The target is a carrier domain-containing protein from an unclassified Aureimonas, and the binder is a nanobody; both are numbered sequentially along the chain shown.

Target: MSHPQCDVVLAQVLHAVADVLNVPKTEIGIDTRAADLEAWDSFGHVRIVLALEQLFAVELSMAEIEAADSIAGLVSVIEAAGRRAEARPDQ

Starting nanobody: QVQLAETGGGLVQPGGARTLSCAASESVLYISRLGWYRQAPGKPRELVAEIDPLGRTTYGDSLKGRFTISRDNAANTVNLQMNNLAPEDTALYYCNAKLFGSFETYDYWGQGTQVTVSS

The predicted pose of the binder on its target:
């Protein structure tokens, strides 16, 4: 079994992306890229990021937002943002 | 609709330990925040512990590190380990689940399980 928090993060990211973009969860997975979905355009991407920041209570940098062009990429930047909060609790 | 069922309550002697468990009708992977609250007679419901999607935990101030929340994906439960129990911990303990959607936050509660610490 993978790390339990990784499983939750992936499940939550998939759910949020499917919900925001109004696409069936059966059409997306960890390997799905933004380029694979017409609904995942620049406007859709901003909406996804805002939903994820609220859901996970994290702040993503501009570089992270621009680099995260897939489900796996979103999971990675969310996990890194969570680790930053734990490593620097005053921030 | 998420149904939550608490187990593990009962009578405990002071200094004792107990684990509460909450089974969810939906996979806990899709429940954003899982938590435990408690309510003693004549007092407001208060946060005991909460675990978020990143595994970060928050505890009520009165608990002084005696309680530990965990999410068990294999058993599909959220658990509360309670140690060094005192009469002040006597309360009805509630499981809580929060799900976040694009337009709404859904908040679900169990029926509660009583923990009574004899004086």
């Amino acid at each position: 079994m993978s790390h339990p928090q990784c499983d939750v993060v992936l499940a939550q990211v998939l759910h949020a992306v499917a919900d925001v973009l109004n696409v069936p969860k059966t059409e997306i997975g960890i390997d799905t890229r933004a380029a694979d979905l017409e609904a995942w355009d620049s406007f859709g991407h901003v909406r996804i990021v805002l939903a994820l920041e609220q859901l996970f209570a994290v702040e993503l940098s501009m570089a992270e937002i621009e680099a995260a062009d897939s489900i796996a990429g979103l999971v990675s930047v969310i996990e890194a943002a969570g680790r930053r909060a734990e490593a620097r609790p005053d921030q | 609709q998420v149904q939550l069922a608490e187990t593990g309550g009962g009578l405990v002697q002071p200094g004792g330990a107990r684990t509460l468990s909450c089974a969810a009708s939906e996979s806990v992977l899709y429940i954003s925040r899982l938590g435990w609250y408690r309510q003693a007679p004549g007092k407001p419901r208060e946060l005991v512990a909460e675990i978020d999607p990143l595994g970060r935990t928050t505890y009520g101030d009165s608990l002084k590190g005696r309680f530990t929340i965990s999410r068990d994906n294999a058993a599909n439960t959220v658990n509360l380990q309670m140690n060094n129990l005192a009469p002040e911990d006597t309360a009805l303990y509630y499981c809580n689940a929060k799900l976040f959607g694009s337009f709404e936050t859904y908040d679900y509660w169990g029926q509660g399980t009583q923990v009574t610490v004899s004086s």

The structures and the effects below were all computed, the effects from interface scores, and nothing here was measured in an experiment.

Trial 1 started from that nanobody as the incumbent. Introduced into it, Y30->T + I31->N + S102->M was predicted to produce a loss in binding to the target, so the incumbent stayed. In the incumbent's CDR3, S102 hydrogen-bonded to the target's D19 through both its backbone and its side chain. In CDR1, Y30 packed against the target's A11, while I31 only grazed Q12. The variant gave no reliable pose, so its new contacts can't be read. A likely factor is that methionine is nonpolar and can't replace serine's side-chain hydrogen bond to an acidic residue, but the three mutations weren't separated.

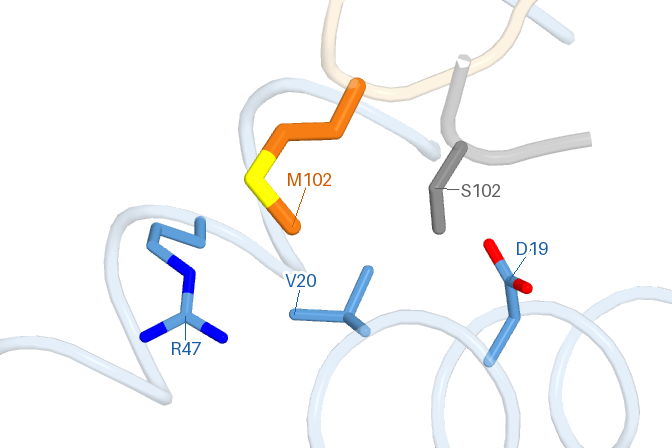
Close-up of S102->M near target residues D19, V20 and R47, with the old side chain in gray, the new one in orange and the target's residues in blue. Here and below, any dashes link polar atoms that lie close in one sampled model; the text follows the consensus of the predictions, so the two can differ.

Trial 2: D52->K + R56->K + S102->N vs. the incumbent, predicted binding: advantage to the incumbent, which was kept. R56 in CDR2 had used its side chain to hydrogen-bond to the backbone of the target's F56, and S102 held D19. D52, also in CDR2, had no steady contact. The variant's pose couldn't be trusted. Lysine and asparagine can both still form hydrogen bonds, so the contacts don't really explain this loss.

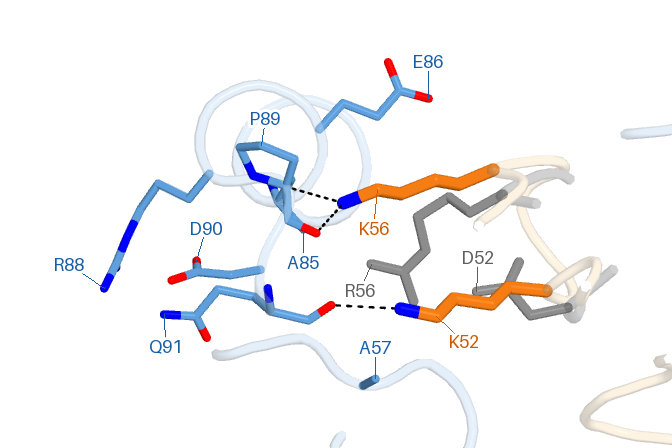
Close-up of R56->K and D52->K, with target residues A57, A85, E86, R88, P89, D90 and Q91.

Trial 3: looking at S32->A + G55->L, the predicted binding verdict was unfavorable, and the incumbent stayed. S32 in CDR1 had hydrogen-bonded to the target's Q12 through its side chain. G55 in CDR2 came only marginally close to Q5. No dependable pose came back for the variant. Alanine has no hydroxyl, so losing the bond to Q12 probably contributed, though the bulk added at position 55 could matter too.

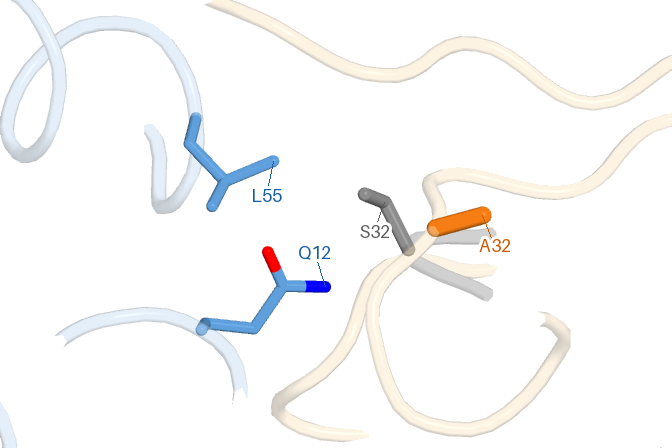
Close-up of S32->A, with target residues Q12 and L55.

Trial 4: it was R33->V + G55->Y that was being evaluated, and the resulting binder was predicted to be looser on the target than the incumbent, which was retained. The side chain of R33, in CDR1, had hydrogen-bonded to the backbone of the target's L55. Valine is nonpolar and can't make that bond, which may account for part of the loss. G55 went from almost no side chain to a large aromatic one, and the model couldn't place the variant confidently, so the shares stay unknown.

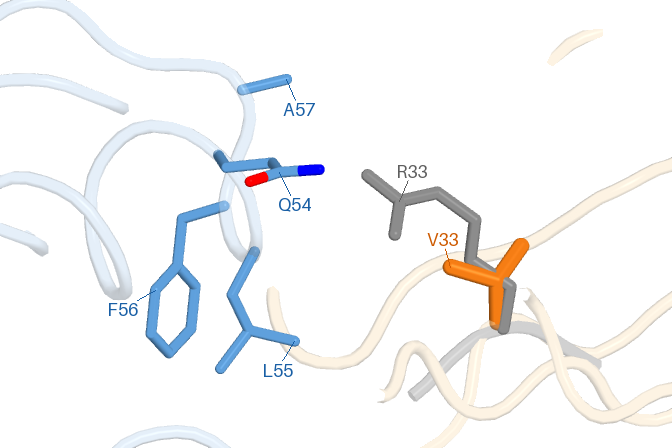
Close-up of R33->V, the variant laid onto the earlier design's pose, with target residues Q54, L55, F56 and A57.

Trial 5: introduced into the incumbent, I31->L + R56->G + S102->F was predicted to produce a loss in binding, and none of it was carried forward. Two polar contacts were at stake: R56's side chain to the backbone of the target's F56, and S102 to D19. Neither glycine nor phenylalanine has a side chain that can hydrogen-bond, which is the probable problem. I31->L was a mild swap at a residue that hardly met Q12. Again the variant's pose was unreliable.

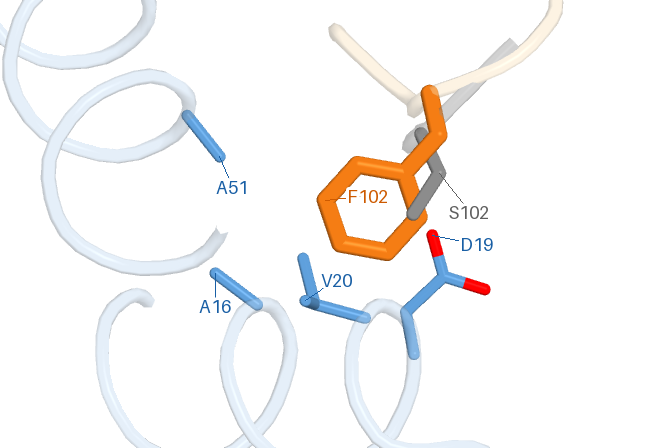
Close-up of S102->F, the variant laid onto the earlier design's pose, with target residues A16, D19, V20 and A51.

Trial 6: L29->I + I31->V + L54->A vs. the incumbent, predicted binding: advantage to the incumbent, which stayed in place. L29 in CDR1 had packed on the target's D7 and V8, with its backbone hydrogen-bonded to Q12. L54 in CDR2 had packed on F56. The first two mutations kept similar nonpolar side chains, whereas alanine leaves much less surface to cover F56, so L54->A is a reasonable suspect. Without a confident pose, it's no more than that.

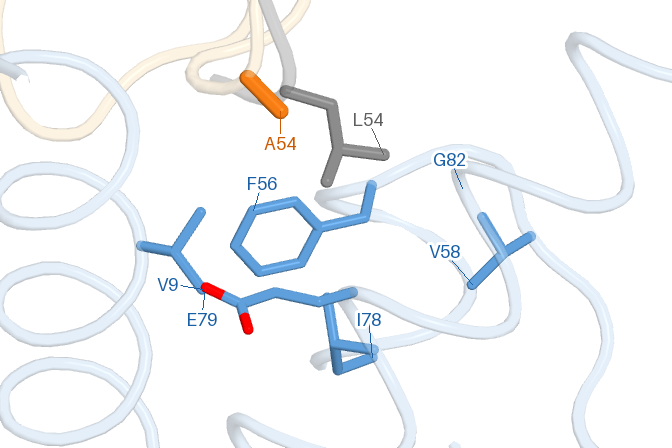
Close-up of L54->A, with target residues V9, F56, V58, I78, E79 and G82.

Trial 7: looking at Y30->D + S102->F + E104->R, the predicted binding verdict was unfavorable, leaving the incumbent unchanged. Y30 had packed on the target's A11 and S102 had bonded to D19, while E104 in CDR3 had no steady contact. A small, negatively charged aspartate seems a poor substitute for tyrosine against a nonpolar alanine. S102 changed at the same time, though, and the variant's pose was not dependable.

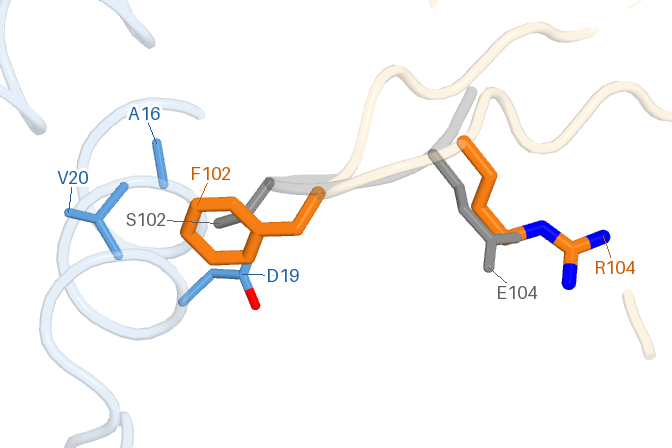
Close-up of S102->F and E104->R, the variant laid onto the earlier design's pose, with target residues A16, D19 and V20.

Trial 8: it was L29->H + L54->T + R56->H that was being evaluated, and the resulting binder was predicted to be looser on the target than the incumbent, which was kept. L29 had packed on D7 and V8, L54 on F56, and R56 had bonded to F56's backbone. Histidine and threonine are more polar than leucine, so weaker nonpolar packing is a plausible cause. The variant had no trustworthy pose to check that against.

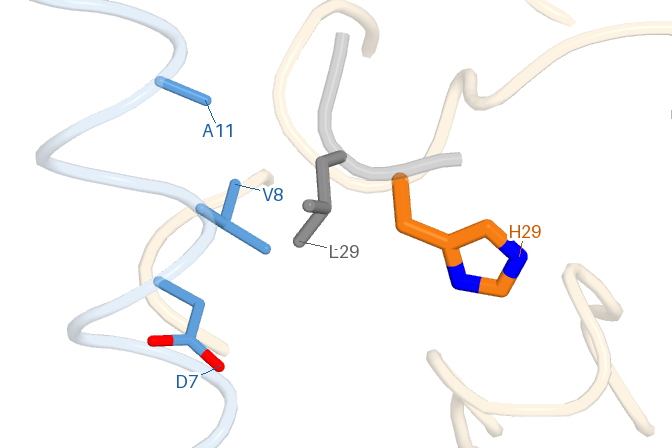
Close-up of L29->H, the variant laid onto the earlier design's pose, with target residues D7, V8 and A11.

Trial 9: introduced into the incumbent, D52->Y + R56->K + G101->N was predicted to produce a gain in binding, and all three mutations were carried forward. Y52, where aspartate had touched nothing steadily, now packed on the target's A57. K56 packed there too, in place of R56's bond to F56's backbone. N101 in CDR3 hydrogen-bonded to H15, where glycine had merely skimmed D19. Elsewhere, S32's side chain took up a bond to L55's backbone as R33 lost its own. Asparagine's polar side chain gives H15 a partner that glycine couldn't, which may have helped, but the gain belongs to the set.

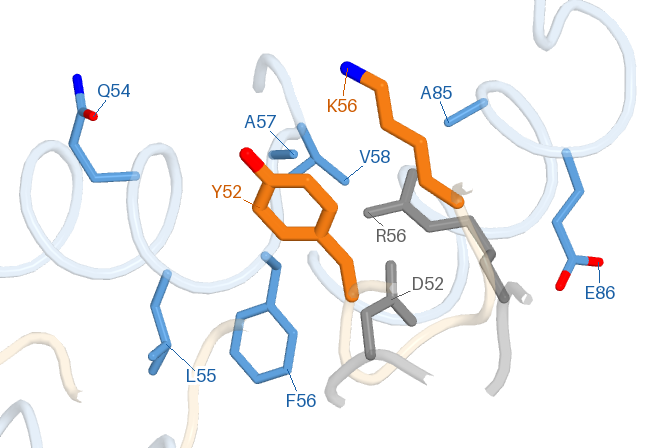
Close-up of R56->K and D52->Y, with target residues Q54, L55, F56, A57, V58, A85 and E86.

Trial 10: Y30->N + D107->E vs. the incumbent, predicted binding: advantage to the variant, which became the new incumbent. In the trial 9 pose, Y30 packed on the target's H15 and hydrogen-bonded to K25. N30 kept the packing and lost the bond. Position 107, late in CDR3, had no steady contact before or after. Meanwhile L29 gained packing on H15, and S32 gained packing on L55 and a bond to Q54's backbone. Those additions fit the gain, but the mutated residues' own contacts don't explain it.

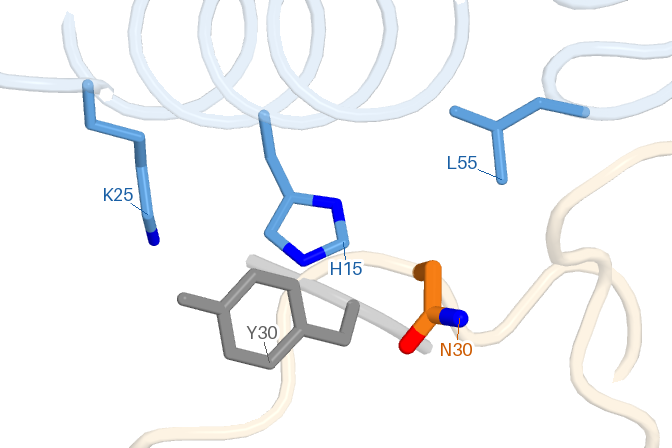
Close-up of Y30->N, with target residues H15, K25 and L55.

Trial 11: looking at N30->Y + R33->A + Y59->T, the predicted binding verdict was favorable, and all three were carried forward. Y30 was back, still packing on H15. By now neither R33 nor Y59 (CDR2) had a steady target contact, so shortening them gave up nothing visible. New contacts appeared nearby in CDR2: P53's backbone bonded to Q5, L54 packed on I78, and K56 packed on A85. Tyrosine's larger aromatic surface may suit H15 better than asparagine's, but the trial doesn't isolate it.

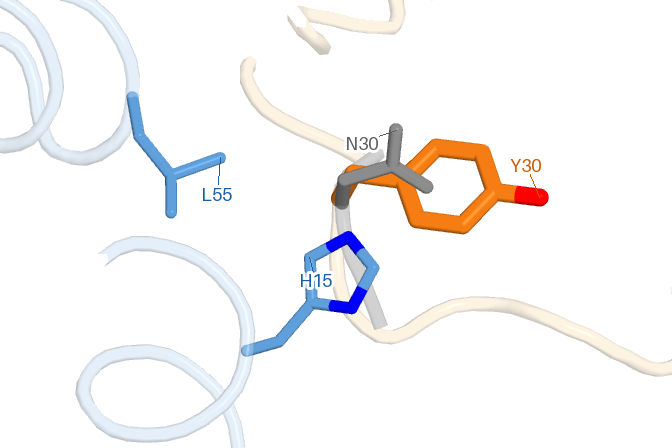
Close-up of N30->Y, with target residues H15 and L55.

Trial 12: it was P53->A + F100->P that was being evaluated, and the resulting binder was predicted to be far looser on the target than the incumbent, which stayed. The pose shifted. A53's backbone bonded to Q12 instead of Q5, and P100 in CDR3 held Q54 and L55 but lost A51. L29 left H15, Y52 left A57 and L54 left G82. Proline is smaller than phenylalanine and not aromatic, so poorer filling at position 100 is a fair guess, with P53->A confounding it.

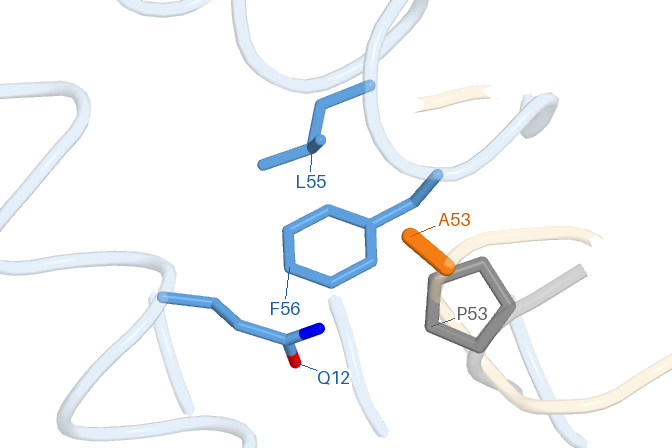
Close-up of P53->A, with target residues Q12, L55 and F56.

Trial 13: introduced into the incumbent, L54->W + G55->R + S102->G was predicted to produce a large loss in binding, so the incumbent was kept. The pose moved again. W54 still packed on F56 but lost I78 and G82, and R55 found no steady contact. G102 lost both bonds to D19. Y30 picked up A11 and Q12, yet L29 lost its backbone bond to Q12. Glycine has no side chain to offer D19, which probably hurt, alongside whatever the other two did.

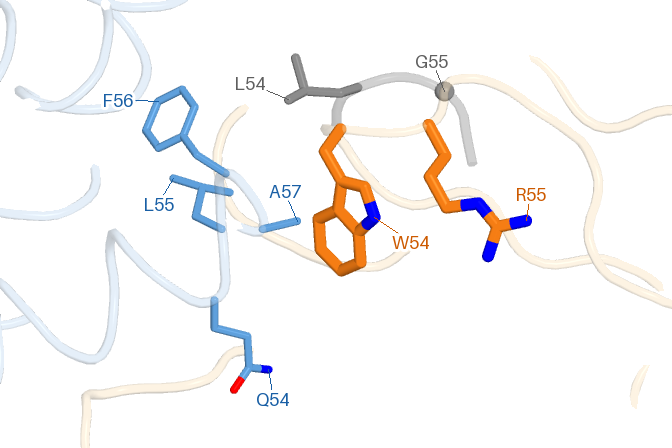
Close-up of L54->W and G55->R, the old binder laid onto the new pose, with target residues Q54, L55, F56 and A57.

Trial 14: V28->A + G55->D vs. the incumbent, predicted binding: a large advantage to the incumbent, which remained. V28 in CDR1 had no steady contact, and G55 sat at the edge of the target's E86. Aspartate would put a negative charge near another one, so repulsion is a possible cause. No reliable pose was available to confirm it.

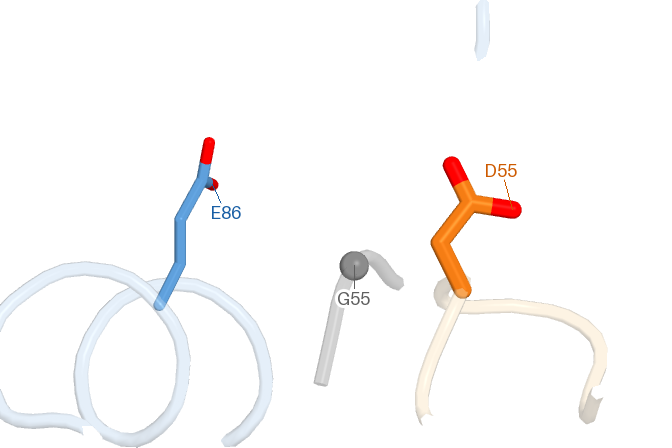
Close-up of G55->D, with target residue E86.

Trial 15: looking at S32->F + N101->Q, the predicted binding verdict was strongly unfavorable, and the incumbent stayed. S32's side chain had bonded to the backbones of the target's Q54 and L55, and N101 had bonded to H15. Phenylalanine can't make S32's hydrogen bonds and is far bulkier, a likely part of the loss. Glutamine keeps the same polar group on a longer chain, so its effect is harder to guess, and the variant's pose was uncertain.

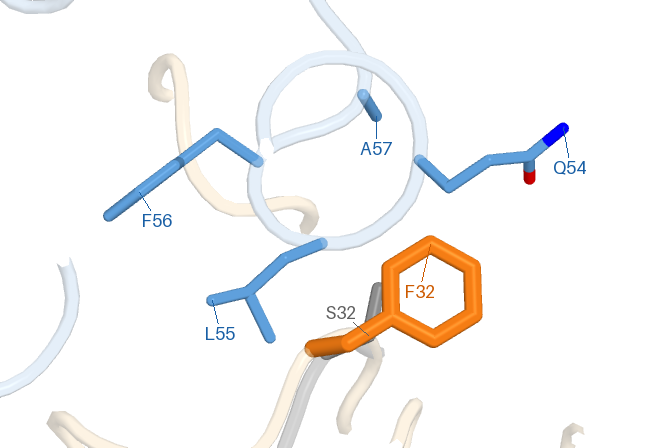
Close-up of S32->F, the variant laid onto the earlier design's pose, with target residues Q54, L55, F56 and A57.

Trial 16: it was Y30->R + F103->L that was being evaluated, and the resulting binder was predicted to be far looser on the target than the incumbent, which was retained. R30 still packed on H15. F103 in CDR3 had packed on V20, R47, L50 and A51, and L103 kept only the last two. Leucine's smaller, non-aromatic side chain plausibly covers less of that patch. Bonds to Q5 from P53's backbone and from framework residue N73 also vanished, as did K56's packing on A85.

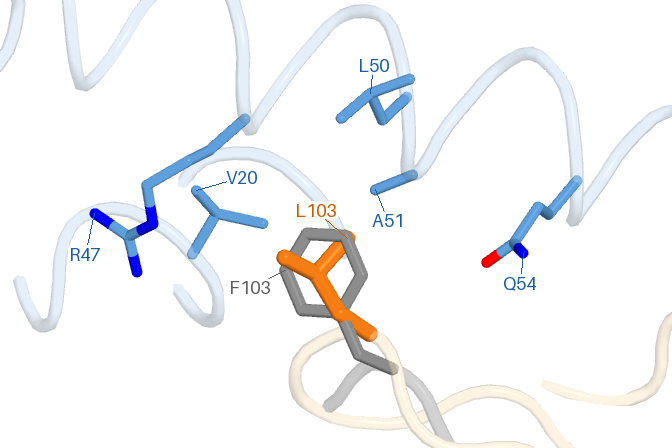
Close-up of F103->L, with target residues V20, R47, L50, A51 and Q54.

Trial 17: introduced into the incumbent, L29->V + S32->T + K56->Y was predicted to produce a large loss in binding, and the incumbent held. The contacts barely show why. V29 and T32 kept essentially all of their predecessors' contacts, Y56 added E86 to A85, and I31's backbone gained a bond to Q12. The one listed loss was N73's bond to Q5, which seems too little to account for the size of the drop.

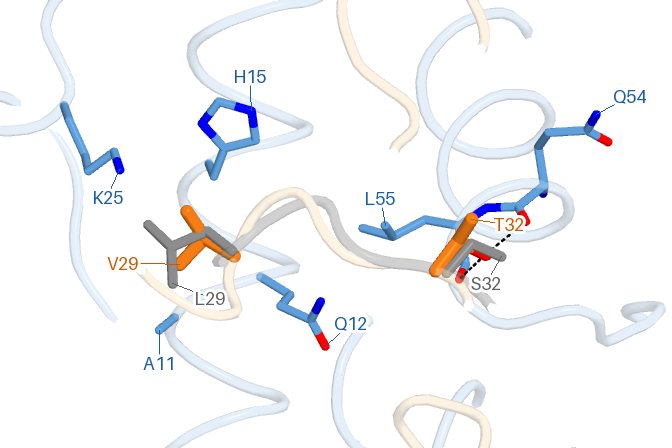
Close-up of L29->V and S32->T, with target residues A11, Q12, H15, K25, Q54 and L55.

The overall best was therefore the trial 11 design, predicted to bind far better than the start, with moderate confidence in its interface. It differs by R33->A, D52->Y, R56->K, Y59->T, G101->N and D107->E.

Final nanobody: QVQLAETGGGLVQPGGARTLSCAASESVLYISALGWYRQAPGKPRELVAEIYPLGKTTTGDSLKGRFTISRDNAANTVNLQMNNLAPEDTALYYCNAKLFNSFETYEYWGQGTQVTVSS

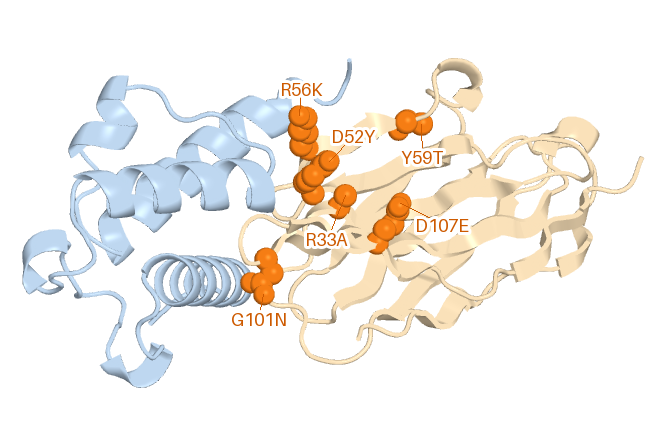
The whole final complex, with the target in pale blue, the binder in pale orange and the side chains that differ from the start as orange spheres.

So what does this target want from a binder? The predictions favor a nonpolar core with a few well-placed polar contacts. F100 and F103 cover the target's A51, L50 and L55 region, and the smaller replacements tried there came with large losses. L54 sits against F56, I78 and G82, and alanine, threonine and tryptophan all came with losses. L29 did best as leucine.

Around that core, the predictions favor a small hydroxyl side chain at S32, facing the backbones of Q54 and L55, and serine at S102 for D19. Every replacement at either position lost, though always alongside other mutations. N101 for H15 and Y52 for A57 arrived together in a winning set, so their separate worth is open. Position 30 accepted tyrosine or asparagine by H15, while threonine, aspartate and arginine appeared only in losing sets. Lysine at 56 lost in one set and won in another, so its value seems to depend on its neighbors.

What to avoid, on these predictions, is filling G55 (leucine, tyrosine, arginine and aspartate all came with losses) or giving up the D19 contact. R33 is a useful caution: replacing it went with a loss while it was bonded to L55's backbone, and with a gain once that bond was gone. Check what a residue is doing in the current pose before deciding whether to keep it.